# A nanobody on the greasy, basic face of a methanogen protein

The chemical problem at this site is a mixed surface. Helical residues L26, L27, F117, M121, M124, M130 and I131 offer a greasy patch, but R120, H127 and K128 sit among them, and K37 and R39 lie on a neighbouring loop. A binder has to bury oily side chains without stranding the target's positive charges, and it has to do so with loops that hold their shape.

The target is methanogenesis marker protein 17 from a *Methanomethylovorans* species, and the sequence used may be only one domain of it. Residues are numbered sequentially along each chain, so the nanobody numbers do not follow a standard antibody scheme.

Target sequence: MKMPVFHNRKQSLIRVDDISINTEPLLHRLAHARGLKMRVAHTEKILPCIADPWKLRIIAQLDEAPDLPLIARYLDGKYSEKLGMVIVRSGIIELNFFQNGQVTIRMVDSESEAIEFVNRMLTMAYHKAMIAGDL

Starting nanobody: QVQLQESGGGLVQAGGSLRLSCAASGSIFSGGFAGWYRQAPGKQRELVAAIFFTNDIAYANSVKGRFTISRDNAANTVYLQMNSLKPEDTAVYYCNVGTGPPSSDADNYWGQGTQVTVSS

A model of the two together, with the target as the first chain:
């Protein structure tokens, strides 16, 4: 059976005139949308934790520079503007977010767990911010 | 790949209630949240309720106290209980699943939408 060459997956059902009536909020939302897709780009180092050598400390780089005040607010982190960092604790796991997009995470069992946890925490922070109107 | 199916929309009088359901074919928290958006004619899509992998819940101010998000992990289903409905709640409601360690397009898992119409 031959599928249609195209179906309207790319087309908006909203008329252009309806969209153009309210361009300032749309432009503001588009400027903030990139944080909603922020993710770990790559892992730089994998080291054992000093406190428990069966656990890992992982240093990774995000694909965007994080909004540290936002991260601190929506993940209940400790923000140091002077040091350009936010510390977030979730159970035994500690995350450190840096202004330059570096993130460290400790007390994880694997690289894949670390990447998944950072990405889920970023998703939570930015979606909480969006729903609160802070994006 | 996750497929989502919304149900439970319809026509209701102001002050009434509806319960929306979103059934998923896979894990509903593969991306860190599951939630409900809505889009009224001529307006942009807005997030109204979300539940995260931590069980944290967030609501838009416009629905807080009236809407309740919940989930049933055994059924792979998320719900939106909508009480004290107002005409301004009229919109198409979409279920959205954000994915966790993403391969990039994971935030694009959307249902087809269910219409909610609240008459005065």
């Amino acid at each position: 059976m031959k599928m249609p060459v195209f179906h309207n997956r790319k087309q908006s059902l909203i008329r252009v005139d309806d969209i153009s009536i309210n361009t300032e909020p749309l432009l503001h939302r588009l400027a903030h949308a990139r944080g909603l897709k922020m993710r770990v780009a790559h892992t730089e180092k994998i080291l054992p934790c000093i406190a428990d050598p069966w656990k890992l400390r992982i240093i990774a780089q995000l694909d965007e520079a994080p909004d540290l005040p936002l991260i601190a607010r929506y993940l209940d982190g400790k923000y140091s503007e002077k040091l350009g960092m936010v510390i977030v604790r979730s159970g035994i796991i500690e995350l450190n977010f840096f202004q330059n997009g570096q993130v460290t995470i400790r007390m994880v069992d694997s690289e894949s767990e670390a990447i998944e946890f950072v990405n889920r925490m970023l998703t939570m922070a930015y979606h909480k911010a969006m729903i609160a109107g802070d994006l | 790949q996750v497929q989502l199916q919304e149900s439970g929309g319809g026509l209701v009088q102001a002050g009434g209630s509806l319960r929306l359901s979103c059934a998923a074919s896979g894990s509903i928290f593969s991306g860190g949240f599951a939630g409900w958006y809505r889009q009224a004619p001529g307006k942009q899509r807005e997030l109204v309720a979300a539940i995260f992998f931590t069980n944290d819940i967030a609501y838009a101010n416009s629905v807080k106290g009236r809407f309740t998000i919940s989930r049933d992990n055994a059924a792979n289903t998320v719900y939106l209980q909508m009480n004290s409905l107002k005409p301004e709640d009229t919109a198409v409601y979409y279920c959205n699943v954000g994915t966790g360690p993403p391969s990039s397009d994971a935030d694009n898992y959307w249902g087809q939408g269910t219409q909610v119409t609240v008459s005065s």

Structures and binding effects alike were computed, by a model that predicts the complex and scores its interface; nothing here was measured.

In the starting design, CDR2 did much of the work. Binder F52 lay against target M124, H127 and K128, F53 against F117, R120 and M121, and T54 against M124. D56 packed on M124 and K128 and formed a salt bridge with K128, while A58 touched I131. Around this core, F33 in CDR1 met H127, framework L47 met M130 and I131, and in CDR3 P102 packed on R39 and N119 while D107 paired with R39.

## CDR2 over the helical patch

The first variant carried F53->V in CDR2. The phenylalanine had been lying across F117, R120 and M121 of the target. With valine there, the modelled interaction became far weaker, and the working design stayed as it was. The model gave no trustworthy placement for the variant, so no new contacts can be read. A likely reason is size: valine is much smaller than phenylalanine and has no ring with which to cover three neighbours.

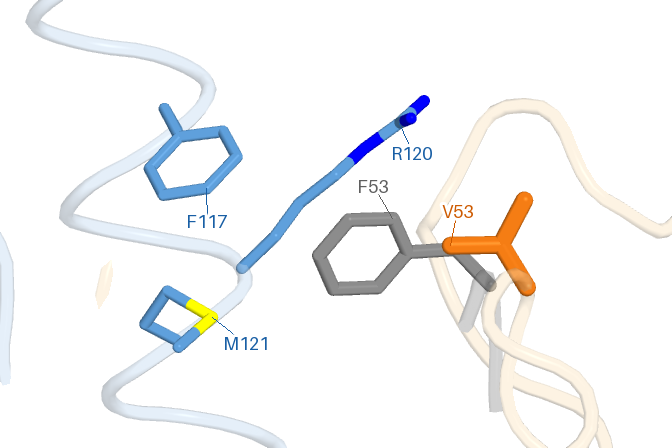
Close-up of F53->V, with the variant laid onto the earlier design's pose: old side chain gray, new one orange, and target residues F117, R120 and M121 blue. Dashes in these pictures mark polar contacts in a single prediction; the text counts only contacts that most of the models share.

Next door, T54->I replaced a small polar residue that packed on M124. The variant was predicted to bind far more weakly, and it was set aside. Again the pose could not be trusted. Isoleucine is bulkier than threonine and lacks its hydroxyl, so either change may have hurt; this variant alone cannot separate them.

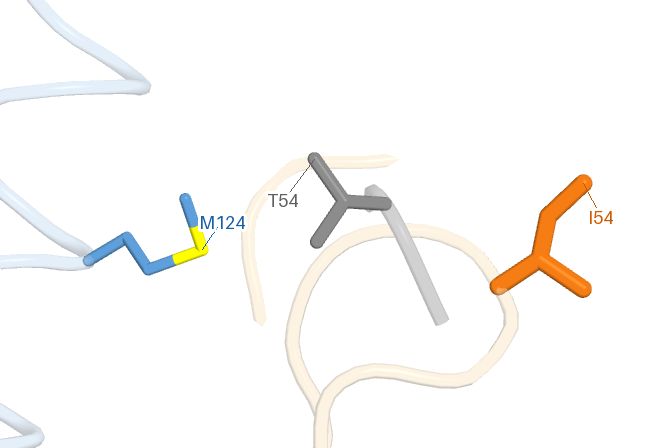
Close-up of T54->I, with the variant laid onto the earlier design's pose and target residue M124 shown.

The third variant, F52->D, put an acid where an aromatic ring had packed on M124, H127 and K128. On paper, an acid near a lysine has some appeal. Even so, predicted affinity fell sharply and the edit was dropped, with no reliable pose to inspect. The probable cost was the loss of a large greasy surface over M124, which a short charged side chain cannot replace.

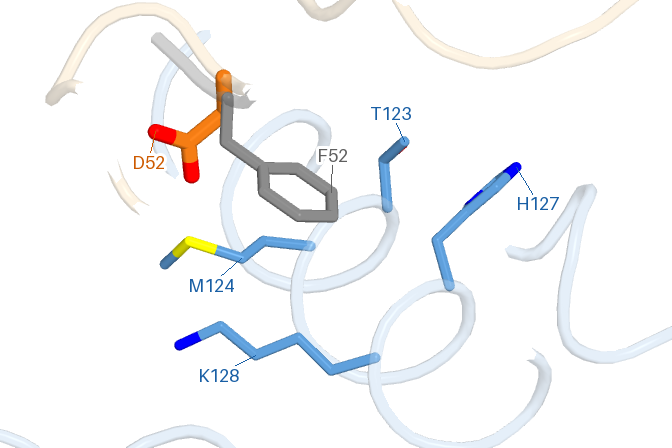
Close-up of F52->D, with the variant laid onto the earlier design's pose and target residues T123, M124, H127 and K128 shown.

## The CDR3 tip and the CDR2 turn

Attention then moved to CDR3, where D105->P changed a residue with no steady contact to the target. This variant came out ahead in the prediction and became the working design. P105 made no steady contact either; the pose shifted, and P102 lost its packing on N119. The gain therefore does not come from any visible new contact. Proline is more rigid than aspartate, and a stiffer loop is one possible explanation.

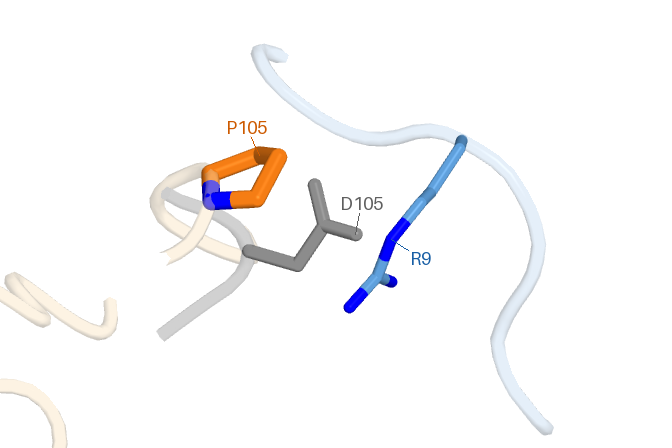
Close-up of D105->P, with target residue R9 shown.

With P105 in place, T54->N returned to the CDR2 position that touches M124. The modelled interaction got stronger, and N54 was carried forward. Asparagine kept the packing on M124, the pose shifted, and binder F33 now packed on T123 as well as H127. Asparagine, like threonine, is compact and polar, which seems to suit this spot, though the shift makes it hard to say how much of the gain is local.

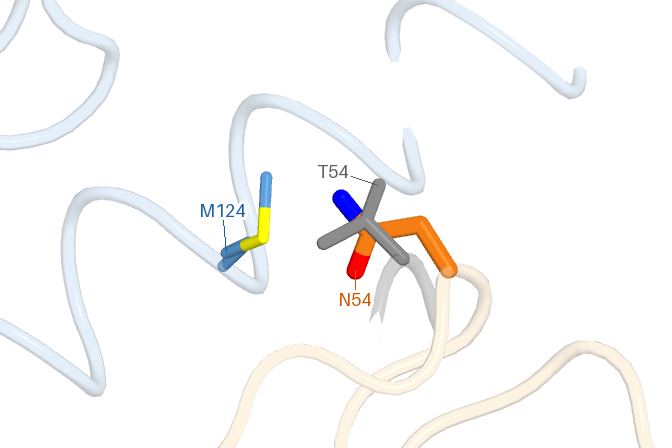
Close-up of T54->N, with target residue M124 shown.

A106->Y, back in CDR3, gave a large aromatic side chain to a position that had made no steady contact. The prediction hardly moved, and the working design kept its alanine. The tyrosine managed only a glancing touch on K37 as the pose shifted. Added size seems to have bought little because it found little surface to cover.

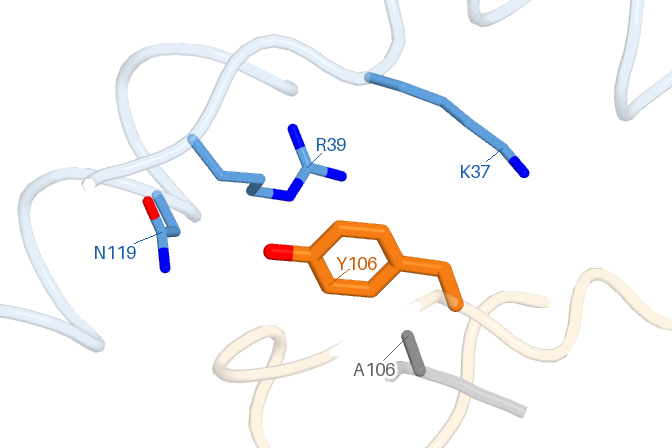
Close-up of A106->Y, with target residues K37, R39 and N119 shown.

## CDR1 and the CDR2 phenylalanines

F29->L tested a CDR1 residue that did not steadily touch the target. The variant fell behind in the prediction and was not kept. L29 grazed R120 and the pose shifted, but the listed contacts do not explain the loss. F29 may matter to the shape of its own loop, which is a guess rather than something the contacts show.

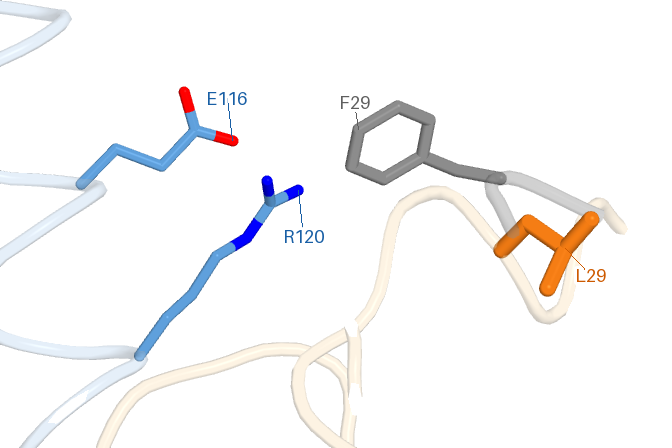
Close-up of F29->L, with target residues E116 and R120 shown.

The next variant, F52->I, swapped the ring over M124, H127 and K128 for a branched greasy side chain. It was predicted to bind far more weakly, and F52 remained. There was no dependable pose. Since isoleucine is also hydrophobic, greasiness by itself does not appear to be enough here; the broad aromatic face may be what counts.

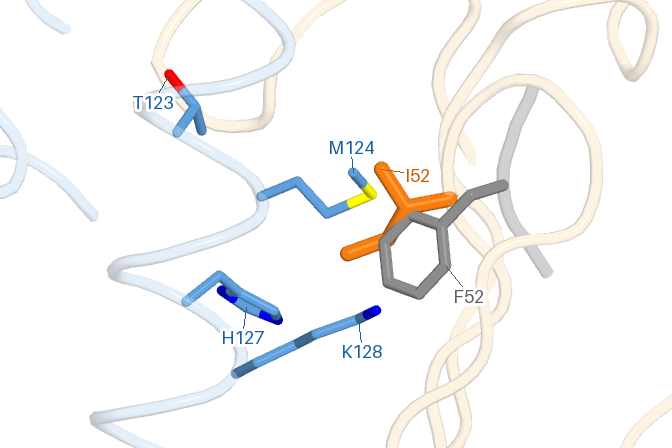
Close-up of F52->I, with the variant laid onto the earlier design's pose and target residues T123, M124, H127 and K128 shown.

F52->L asked a closely related question at the same three target contacts, with a more flexible greasy chain. Predicted affinity dropped just as heavily in kind, and the edit went no further. The model again failed to settle on a placement. Leucine differs from isoleucine in where it branches, yet it too lacks a ring, which fits the same inference.

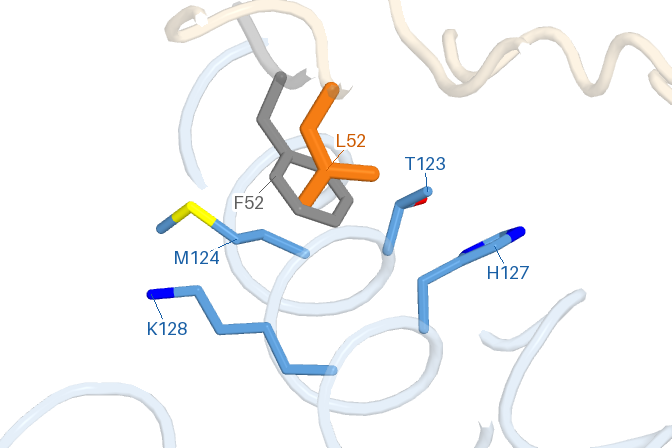
Close-up of F52->L, with the variant laid onto the earlier design's pose and target residues T123, M124, H127 and K128 shown.

In CDR1, F33->R replaced the phenylalanine that packed on T123 and H127. The modelled interaction weakened drastically, so F33 stayed. No credible pose came with the arginine. It is long and positively charged, and this face of the target already carries several basic residues, so exchanging a ring for more positive charge was probably a poor match.

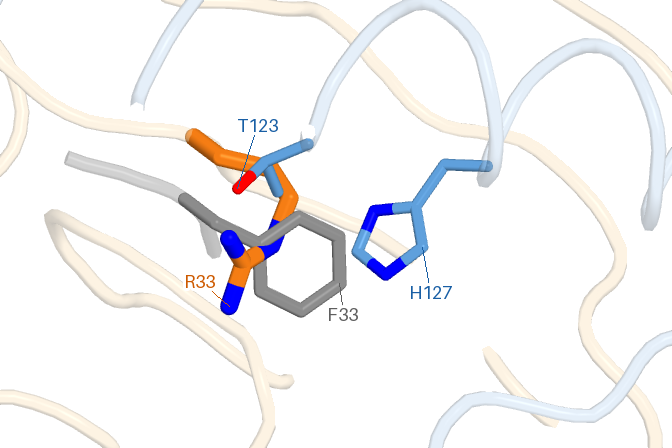
Close-up of F33->R, with the variant laid onto the earlier design's pose and target residues T123 and H127 shown.

F53->W kept an aromatic side chain at the position that, in the working design, packed on F117, R120, M121 and M124. The variant was predicted to bind more weakly, though its loss was less severe than valine's had been, and it was not adopted. W53 still packed on R120, M121 and M124 but no longer on F117. The pose shifted and N54 lost its packing on M124. Tryptophan is larger than phenylalanine, and its extra bulk may not fit without disturbing the neighbours.

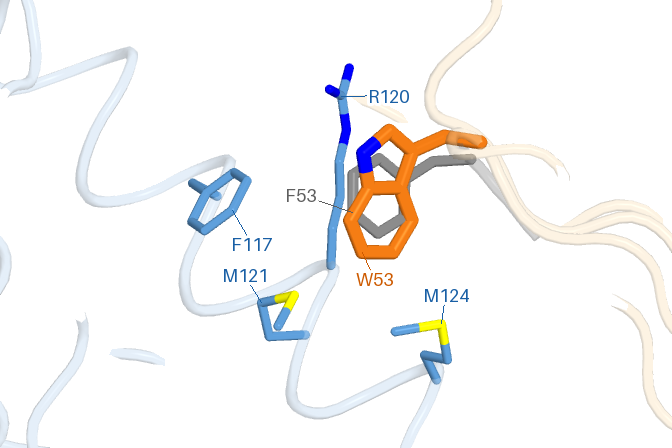
Close-up of F53->W, with target residues F117, R120, M121 and M124 shown.

## The basic loop and the helix beside it

P102->A trimmed a CDR3 residue that, in the working design, no longer had a steady contact. Here the variant was predicted to bind more tightly, and A102 joined P105 and N54 in the working design. The alanine only brushed R39. Elsewhere, as the pose shifted, framework residues Q44 and W110 gained packing on L26 and L27, while F33 gave up its contact with T123. The small side chain may have let the binder settle closer to those leucines, but that is an inference from the shift, not something the alanine's own contacts show.

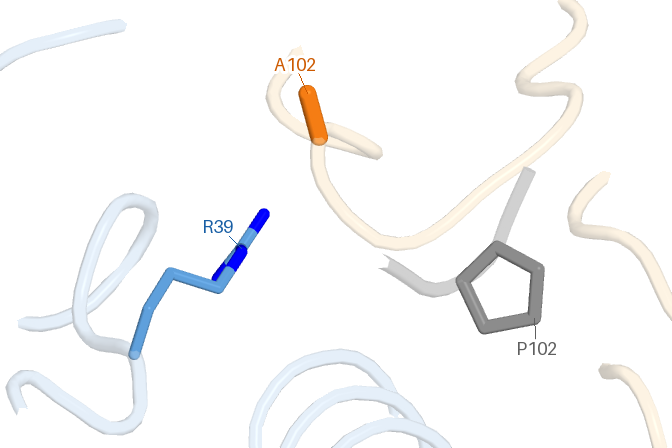
Close-up of P102->A, with the old binder laid onto the new pose and target residue R39 shown.

S104->Y enlarged a CDR3 serine that lightly touched L36, K37 and R39. The variant came out behind in the prediction, and serine was retained. Y104 did pack on K37, and the pose shifted. A firmer local contact was evidently not enough to improve the whole; the bulk of tyrosine may have cost more than it gained.

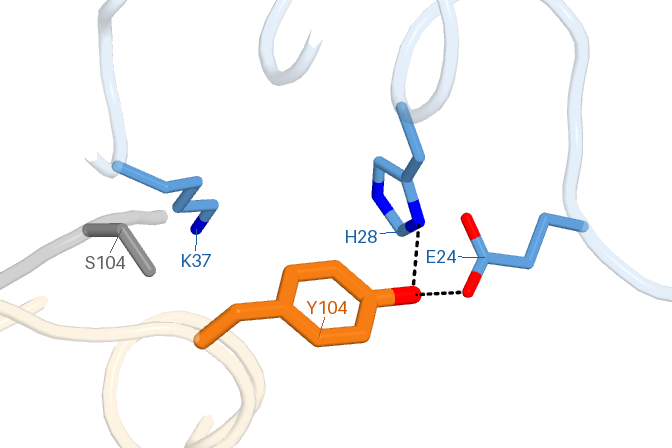
Close-up of S104->Y, with the old binder laid onto the new pose and target residues E24, H28 and K37 shown.

F52->N placed a small polar side chain over M124, H127 and K128. It was predicted to bind far more weakly, and the phenylalanine was kept. The model offered no convincing pose. Asparagine is uncharged, so the earlier failure with aspartate need not have been about charge alone; both residues lack the phenylalanine's greasy bulk.

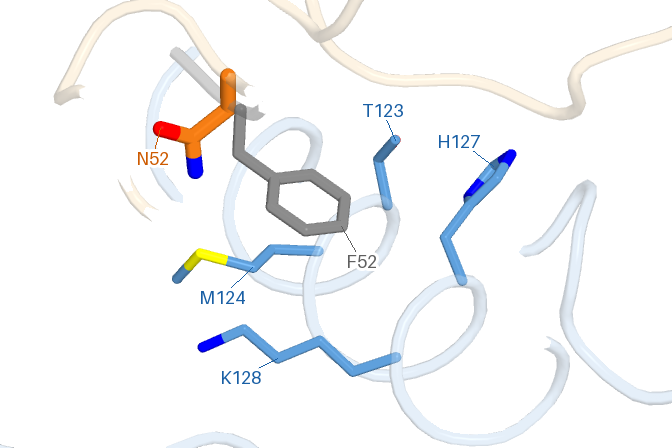
Close-up of F52->N, with the variant laid onto the earlier design's pose and target residues T123, M124, H127 and K128 shown.

S103->L gave CDR3 a greasy side chain where serine had only skimmed R39, T123 and H127. Despite what it gained, the variant ranked behind the working design and was discarded. L103 packed on R39 and T123, its backbone formed a hydrogen bond to R39, and F33 regained T123. Against that, D107 lost its salt bridge with K37, and Q44 and W110 lost L26 and L27. The losses at a distance plausibly outweighed the local gains.

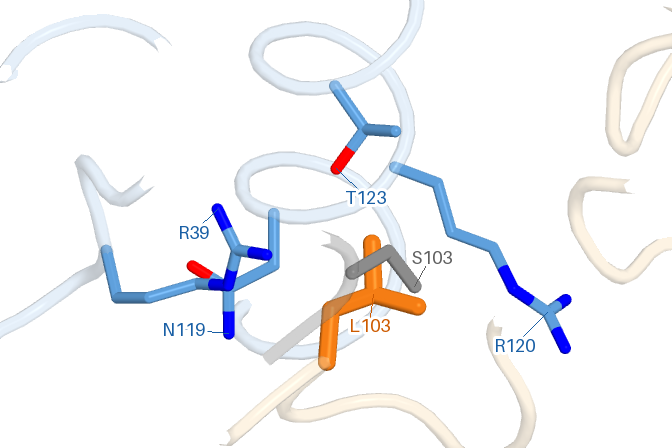
Close-up of S103->L, with the old binder laid onto the new pose and target residues R39, N119, R120 and T123 shown.

## CDR2 at M124 and H127

F52->M tried a long, flexible, greasy side chain in place of the ring on M124, H127 and K128. Predicted affinity again fell by a large margin, leaving F52 in place. No reliable pose emerged. Methionine comes nearer to phenylalanine in size than asparagine does, which strengthens the case that the ring itself matters.

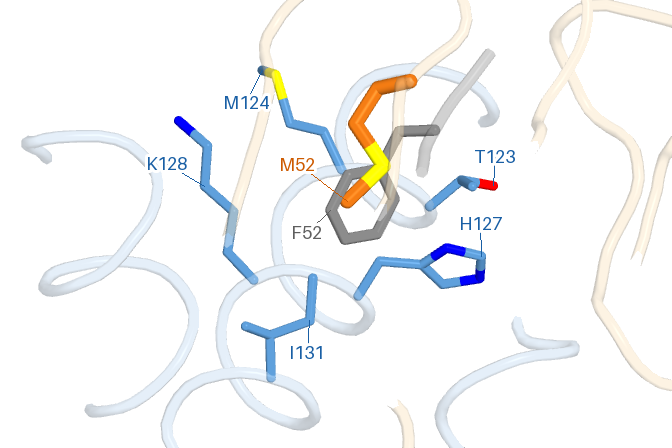
Close-up of F52->M, with target residues T123, M124, H127, K128 and I131 shown.

N54->L exchanged the compact polar residue on M124 for a greasy one. The modelled interaction became far weaker, and N54 was kept. The pose could not be trusted here either. Leucine is close to asparagine in size, so lost polarity is the likelier fault, in keeping with the earlier isoleucine result.

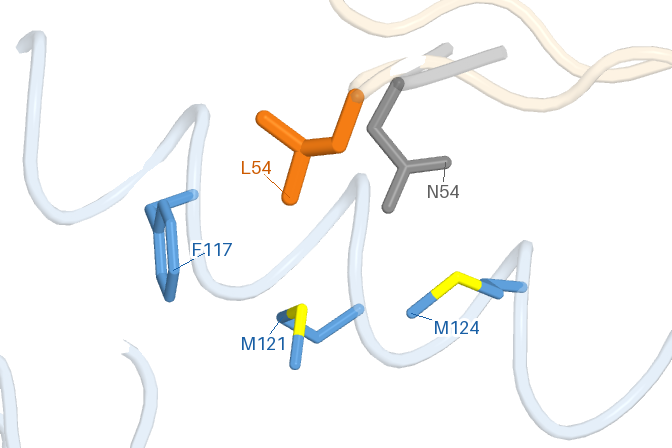
Close-up of N54->L, with target residues F117, M121 and M124 shown.

The best design overall was therefore the starting nanobody with D105->P, T54->N and P102->A, predicted to bind far more tightly than the start.

Best design: QVQLQESGGGLVQAGGSLRLSCAASGSIFSGGFAGWYRQAPGKQRELVAAIFFNNDIAYANSVKGRFTISRDNAANTVYLQMNSLKPEDTAVYYCNVGTGPASSPADNYWGQGTQVTVSS

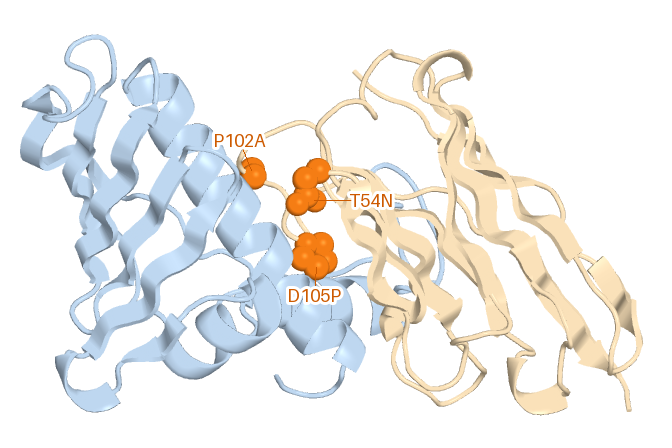
The whole complex of the best design, target pale blue and binder pale orange, with the side chains that differ from the start as orange spheres.

## What this target wants from a binder

The predictions favor an aromatic core in CDR2. Position 52 should stay phenylalanine over M124, H127 and K128: acidic, polar and aliphatic replacements all failed badly. Position 53 also favors phenylalanine, with valine far worse and tryptophan worse. Between these rings and D56, position 54 wants a small polar residue against M124; asparagine was preferred to threonine, and greasy isoleucine and leucine are best avoided.

F33 belongs against H127, and arginine is a poor substitute. D56 is well placed to answer K128, and D107 to answer K37, although neither acid was tested by mutation. L47 and A58, also untested, cover the M130 and I131 end, while Q44 and W110 reach L26 and L27.

In CDR3, the predictions favor proline at 105 and alanine at 102, with effects that seem to run through the pose more than through direct contact. Bulk at 103 and 104 was unhelpful even when it added contacts, and at 106 it made little difference. The broader lesson is to judge an edit here by what it does to the whole interface, not only by what its own side chain touches.